# Tuning a minibinder against a Pseudomonas MarR family regulator

The starting design is a 73-residue minibinder set against a MarR family winged helix-turn-helix transcriptional regulator from Pseudomonas.

Target: MLDLKSTTTQQIAMEAFFFGYQAFTAKADEMLARRGLSRVHHRILFFIAKYPGLSMKELLGYLGVSKQALNTPLRQLLEMNLVQSLAAEDDKRKRLLGFTAEGAKLEQALRREQAKLLQRVFNEAGETAVSGWLQVNQTLGHSRQSGTVEG

Starting design: PLTGDFSPEERARIERALARLRARHKNPAALERAETLVDVLSEVYTADELIELIEDLEAMSPERFERYMRGAQ

Computed backbone of the complex, before any changes:
Amino acid sequence: MLDLKSTTTQQIAMEAFFFGYQAFTAKADEMLARRGLSRVHHRILFFIAKYPGLSMKELLGYLGVSKQALNTPLRQLLEMNLVQSLAAEDDKRKRLLGFTAEGAKLEQALRREQAKLLQRVFNEAGETAVSGWLQVNQTLGHSRQSGTVEG
Amino acid sequence: PLTGDFSPEERARIERALARLRARHKNPAALERAETLVDVLSEVYTADELIELIEDLEAMSPERFERYMRGAQ
């Protein structure tokens, strides 16, 4: 039984999170690297998939980066014909982001490889562990989103 | 000319910003890359966002501008 207040338990958790994330991203990183792409490109593709009709303002907010840091990765995705501008139905001056067919194929391939890994790990770890893992990670993610309310 | 769809007033504003950038920075290869970056992003940035990009580039030191534009290939 883990002591949740122990410094040793916290150190084990930090290391497990670090190495688990490395394993989780490894295949996707290889697939992206073959195209000269990196994790920032994967994050852009992820948010376009998660939020259909994403605006540039929303994308910057989700990524948490400056516009200067976004310019080059976004240009690369546009030039590679992976993302495109979509017109908003209610305001032609709005610029919305979407996938091209090739961008959708790439995002789906990345998602599928990560899902394959998760399926194997979940089968090995079992339902109780997965449920606990989901609870911990969802709590952590919510804490980041609501930190300003509590601070 | 920009690929993005802008009104004549918006195009004039963008062109004035580009003229200031060209006056600020003199490295021809870096300027060519900056104009390419601006053109490609004109498809997804609004006029205000594109002008902000150009003004950010104008504000850089010559050394930082040249380094930034080498990384933008």

The binder's second helix lays L37, V40, L41 and V44 against a target surface formed by N71, L74, R75, L78, E79, S85 and L97. Binder Y45 follows in a loop, while the third and fourth helices reach target K67, Q68 and N71. All structures and outcomes here are computed, and none is measured. Each mutant is compared with the baseline, the best design up to that point.

## 1. E52→P

E52→P is predicted to destabilize the complex severely. Binder E52, in helix 3, forms a salt bridge with target K67, whereas the mutant cannot be placed reliably. Proline removes the charge and tends to break helices, and either could be responsible.

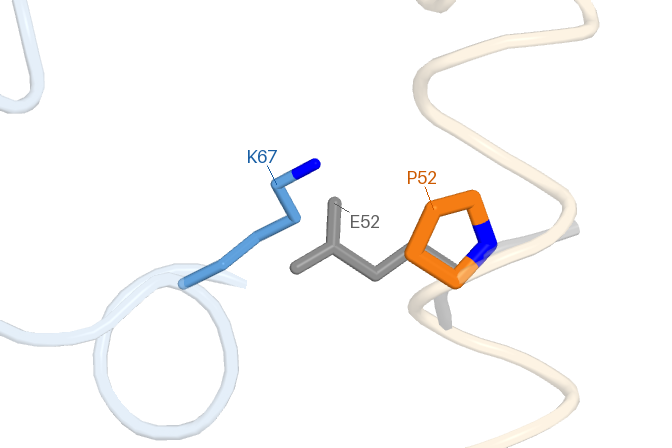
E52→P laid onto the earlier pose near target K67, with the old side chain gray, the new one orange and target residues blue. Only one of the repeated predictions is pictured each time, with dashes for its possible hydrogen bonds; the description keeps to bonds found in a majority of the models.

## 2. V40→A

With V40→A, the design ranks about the same, and the baseline stands. In helix 2, valine touches target R75, L78 and E79; alanine keeps only R75, and binder Y45 loses target L74. The extra packing apparently adds little.

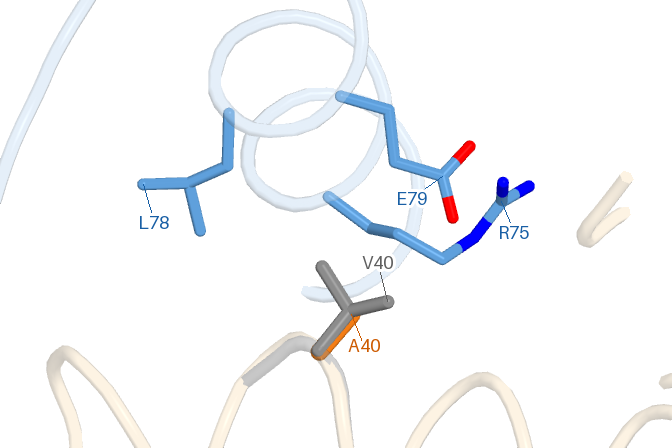
V40→A beside target R75, L78 and E79.

## 3. V44→Y

V44→Y ranks far worse. This helix 2 valine nestles among target L74, L78, S85 and L97, and with tyrosine no dependable binding arrangement emerges. The largely nonpolar pocket is probably too small for an aromatic ring.

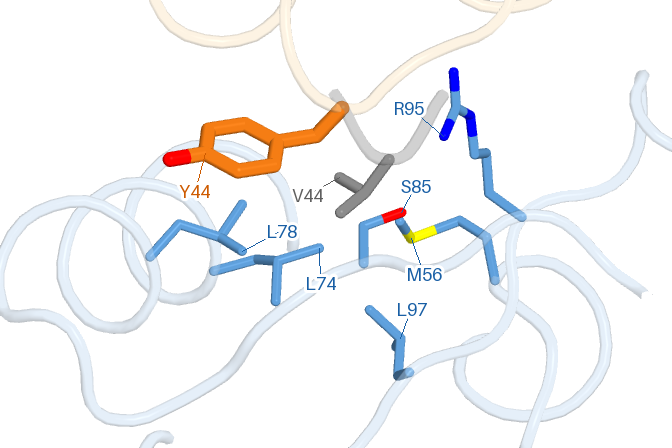
V44→Y among target M56, L74, L78, S85, R95 and L97.

## 4. D56→G

D56→G is expected to reduce affinity sharply. Binder D56 only grazes target Q68, yet the mutant has no trustworthy placement. So faint a contact hardly explains this; glycine's flexibility may weaken helix 3.

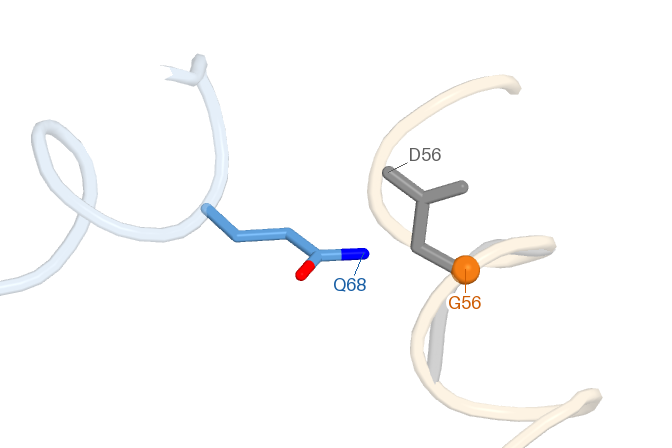
D56→G laid onto the earlier pose near target Q68.

## 5. S7→E

The S7→E mutant ranks higher and becomes the baseline. Neither serine nor glutamate at this loop position touches the target consistently, so the contacts leave the gain unexplained.

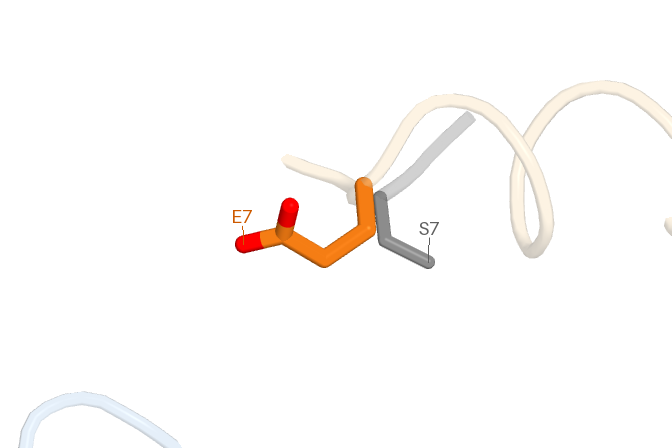
S7→E, with no target residue close enough to draw.

## 6. E49→A

E49→A ranks much lower. In helix 3, the backbone of E49 hydrogen-bonds to target K67, which alanine merely brushes. Alanine has the same backbone atoms, so the glutamate side chain may help position this segment, perhaps through attraction to the lysine.

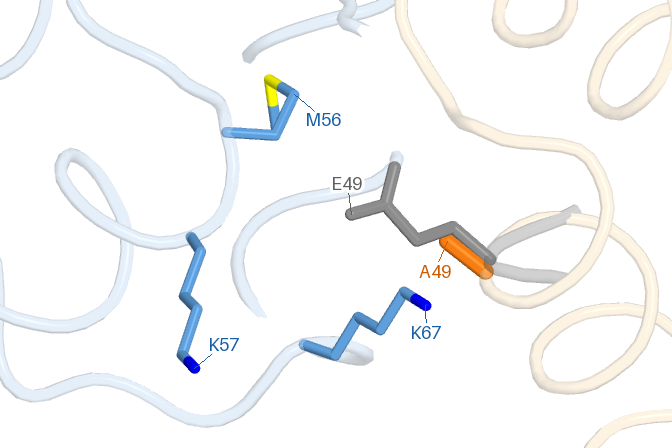
E49→A near target M56, K57 and K67.

## 7. E52→A

A large drop in affinity is expected from E52→A. The salt bridge to target K67 disappears, and alanine makes no lasting contact in its place. Because alanine suits helices, this result and the proline mutant together suggest that the acidic side chain itself matters.

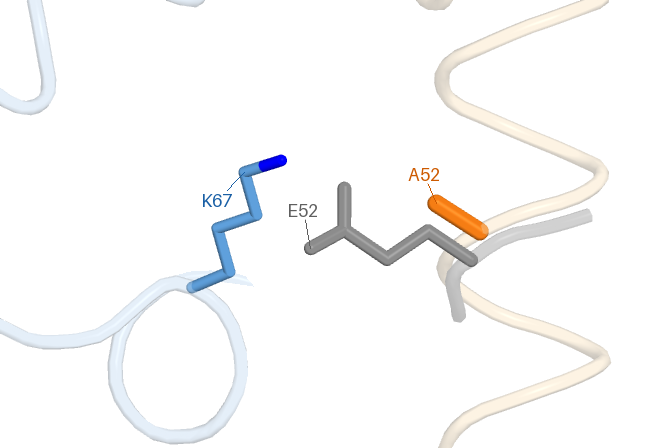
E52→A near target K67.

## 8. L50→Q/L53→M/L57→F

L50→Q/L53→M/L57→F is predicted to stabilize the complex, and all three helix 3 mutations join the baseline. M53 rests against target N71, which leucine only skimmed. Binder Q50 and F57 lightly touch target K67 and N71, respectively, where the leucines had no regular contact.

Elsewhere, binder E43 gains packing and a backbone-directed hydrogen bond with target S85, and the backbone of binder Q73 regains its bond to target R75. The fit seems closer overall, but no single mutation can be credited.

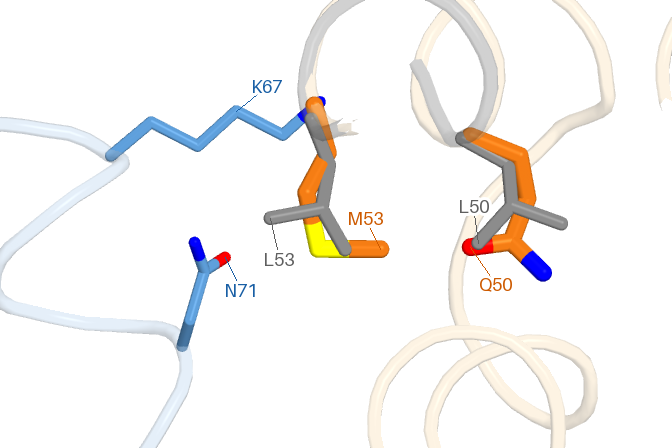
L53→M and L50→Q beside target K67 and N71.

## 9. A72→Y

A72→Y ranks worse than the baseline. The backbone of binder A72, in helix 4, hydrogen-bonds to target R75, while tyrosine has no persistent target contact. The bulky ring may shift the helix end out of reach.

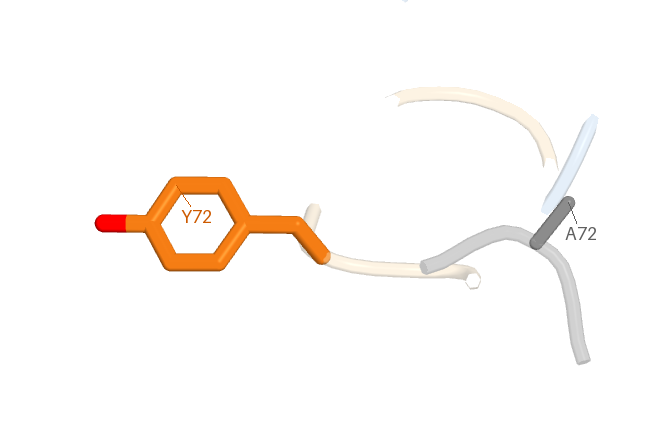
A72→Y with the old binder laid onto the new pose and no target residue close enough to draw.

## 10. L37→Q/E49→A/R64→V

L37→Q/E49→A/R64→V is predicted to destabilize the complex greatly. Binder Q37 keeps leucine's packing against target N71 and R75 and adds a hydrogen bond to R75. However, A49 loses glutamate's contacts with target M56 and K67, and V64, in helix 4, loses arginine's hydrogen bond to target Q68.

Binder E43 also loosens its hold on target S85, and Y45 leaves target K67. E49→A ranked much lower alone and may explain much of this, but the other mutations are not isolated.

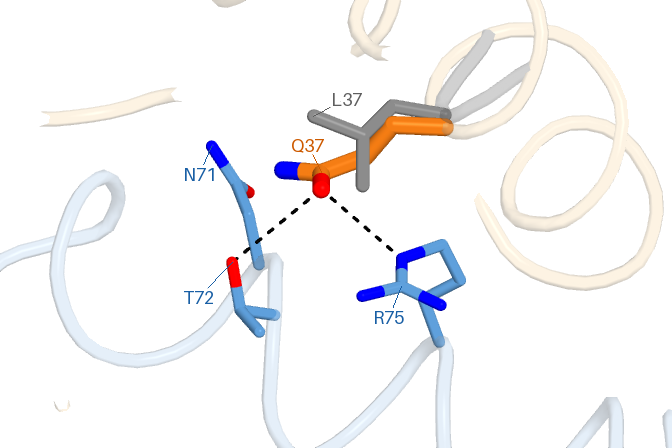
L37→Q beside target N71, T72 and R75.

## 11. L37→M

L37→M is expected to enhance affinity and is carried forward. Like leucine, methionine lies against target N71 and R75, and binder A72 now also meets target T72. A flexible, unbranched side chain may fit better along the arginine's hydrocarbon stem and let helix 4 settle closer.

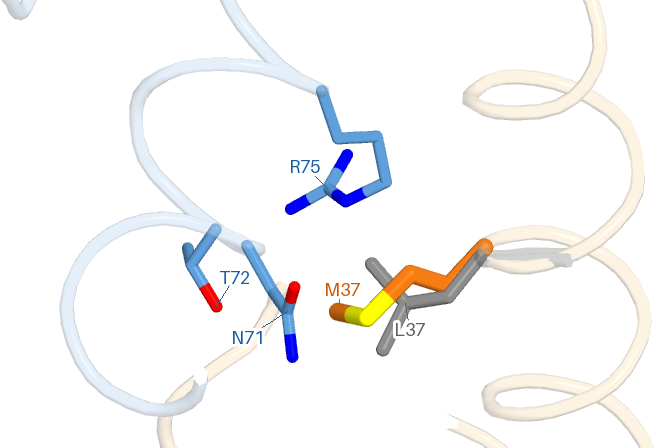
L37→M beside target N71, T72 and R75.

## 12. S42→T

The design ranks lower with S42→T. Serine, in helix 2, has only a glancing contact with target R95, whereas threonine's backbone hydrogen-bonds to it. That gain does not explain the decline, though threonine's branched side chain is generally less comfortable in a helix.

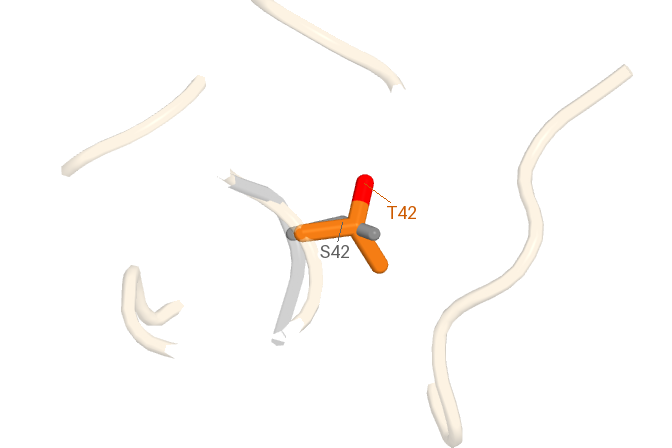
S42→T, with no target residue close enough to draw.

## 13. E49→M/D56→T/F57→Q

E49→M/D56→T/F57→Q ranks far lower. In the baseline, binder E49 leans on target M56, while binder D56 and F57 graze target Q68 and N71, respectively. The mutant yields no credible docked structure. Removing two acids from helix 3 is a plausible cause, but the three effects cannot be separated.

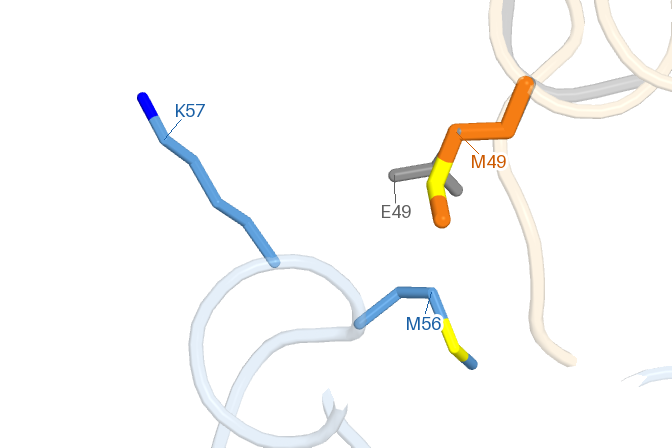
E49→M laid onto the earlier pose near target M56 and K57.

## 14. L41→Y

L41→Y is expected to reduce affinity drastically. Leucine sits in the middle of helix 2's contact face, against target N71, L74 and R75; with tyrosine, the binder's position becomes uncertain. As at position 44, the ring probably overfills a snug site.

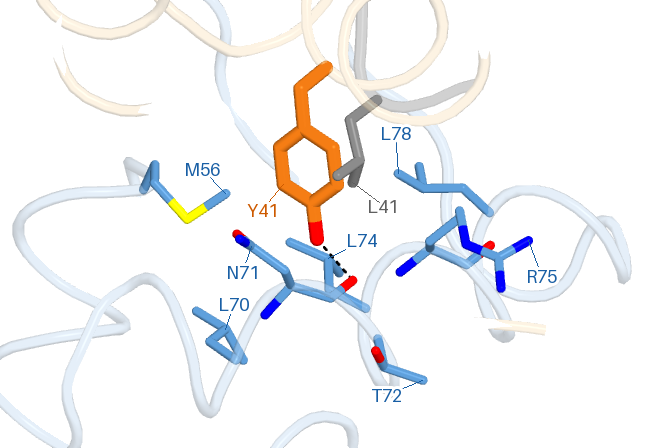
L41→Y among target M56, L70, N71, T72, L74, R75 and L78.

## 15. F6→Q/T46→W/Q73→T

The loop mutant F6→Q/T46→W/Q73→T ranks much worse. Binder F6 and T46 both press against target R95, and the backbone of Q73 bonds to target R75. The mutant has no reliable placement. Losing one ring and adding a larger one elsewhere may upset the fit around R95, although no mutation is tested alone.

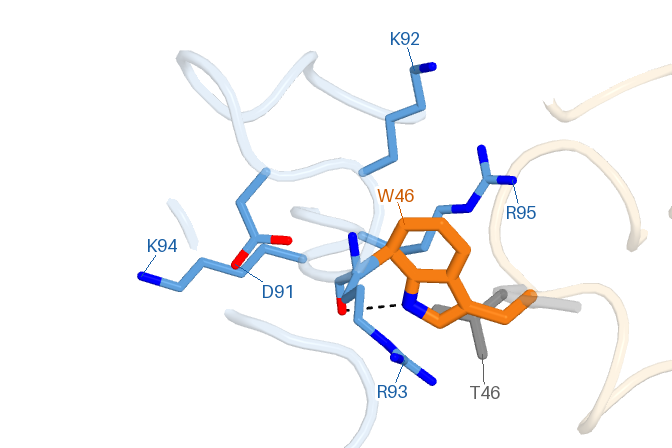
T46→W near target D91, K92, R93, K94 and R95.

## 16. V44→L

V44→L is predicted to destabilize the complex. Leucine keeps valine's contacts with target L74, L78, S85 and L97 and also reaches target M56. Binder D56 and M60 now meet target Q68, and the backbone of S42 bonds to target R95.

In exchange, binder E43 loses its packing and side-chain bond at target S85, and binder A72 leaves target T72. The longer side chain appears to shift the binder, a milder version of the crowding inferred for tyrosine.

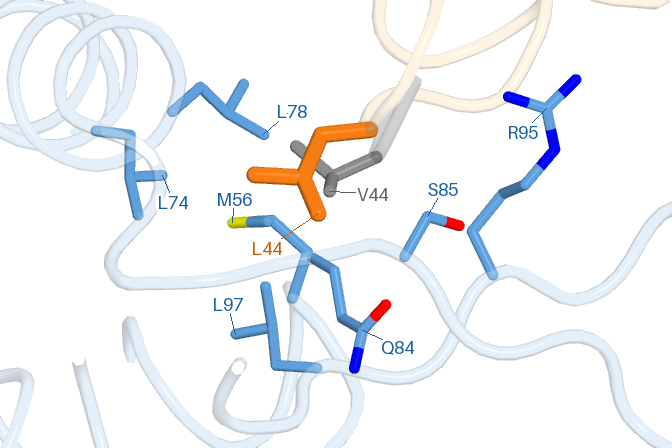
V44→L among target M56, L74, L78, Q84, S85, R95 and L97.

## 17. M37→N

With M37→N, the design ranks far worse. Asparagine still touches target R75 and adds a hydrogen bond to it, but loses methionine's contact with target N71; binder D56 gains contact with target Q68. Taken with the leucine and glutamine mutants, this suggests that nonpolar reach matters more here than a hydrogen bond.

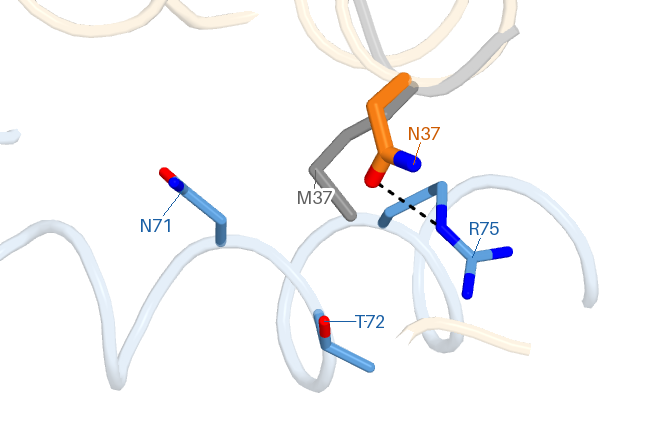
M37→N beside target N71, T72 and R75.

## What the target wants

The best design carries S7→E/L37→M/L50→Q/L53→M/L57→F. It ranks far better than the start, and its interface is predicted with confidence.

Final design: PLTGDFEPEERARIERALARLRARHKNPAALERAETMVDVLSEVYTADEQIEMIEDFEAMSPERFERYMRGAQ

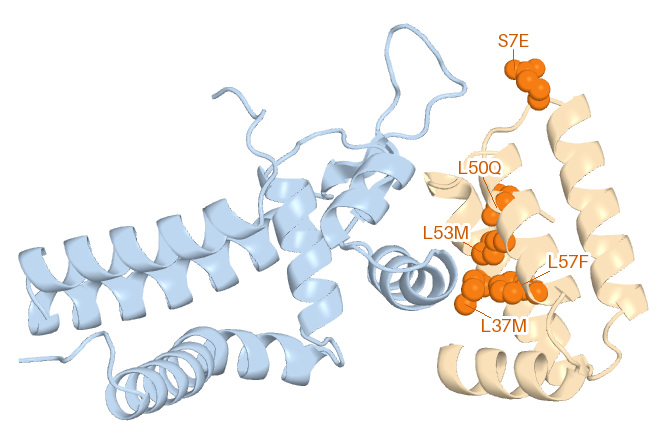
The final complex, with the target pale blue, the binder pale orange and the side chains changed from the start as orange spheres.

The predictions favor a closely fitted aliphatic face on binder helix 2: methionine at 37 across target N71 and R75, leucine at 41 against target L74, and a compact valine at 44 beside target L78 and L97. Position 40 tolerates alanine. Around this core, binder E43 holds target S85, Y45 and Y68 hydrogen-bond to target N71, and F6 and T46 flank target R95, though none of these is tested singly.

On binder helix 3, the predictions favor keeping E49, E52 and D56, even though the salt bridge from E52 to target K67 is not among the final contacts. Q50, M53 and F57 are supported only as a group, and E7 helps without an evident contact.

The predictions disfavor tyrosine at binder positions 41, 44 and 72, leucine at 44, threonine at 42, a short polar residue at 37, and proline or glycine in place of the helix 3 acids. An added hydrogen bond or contact does not by itself raise predicted affinity.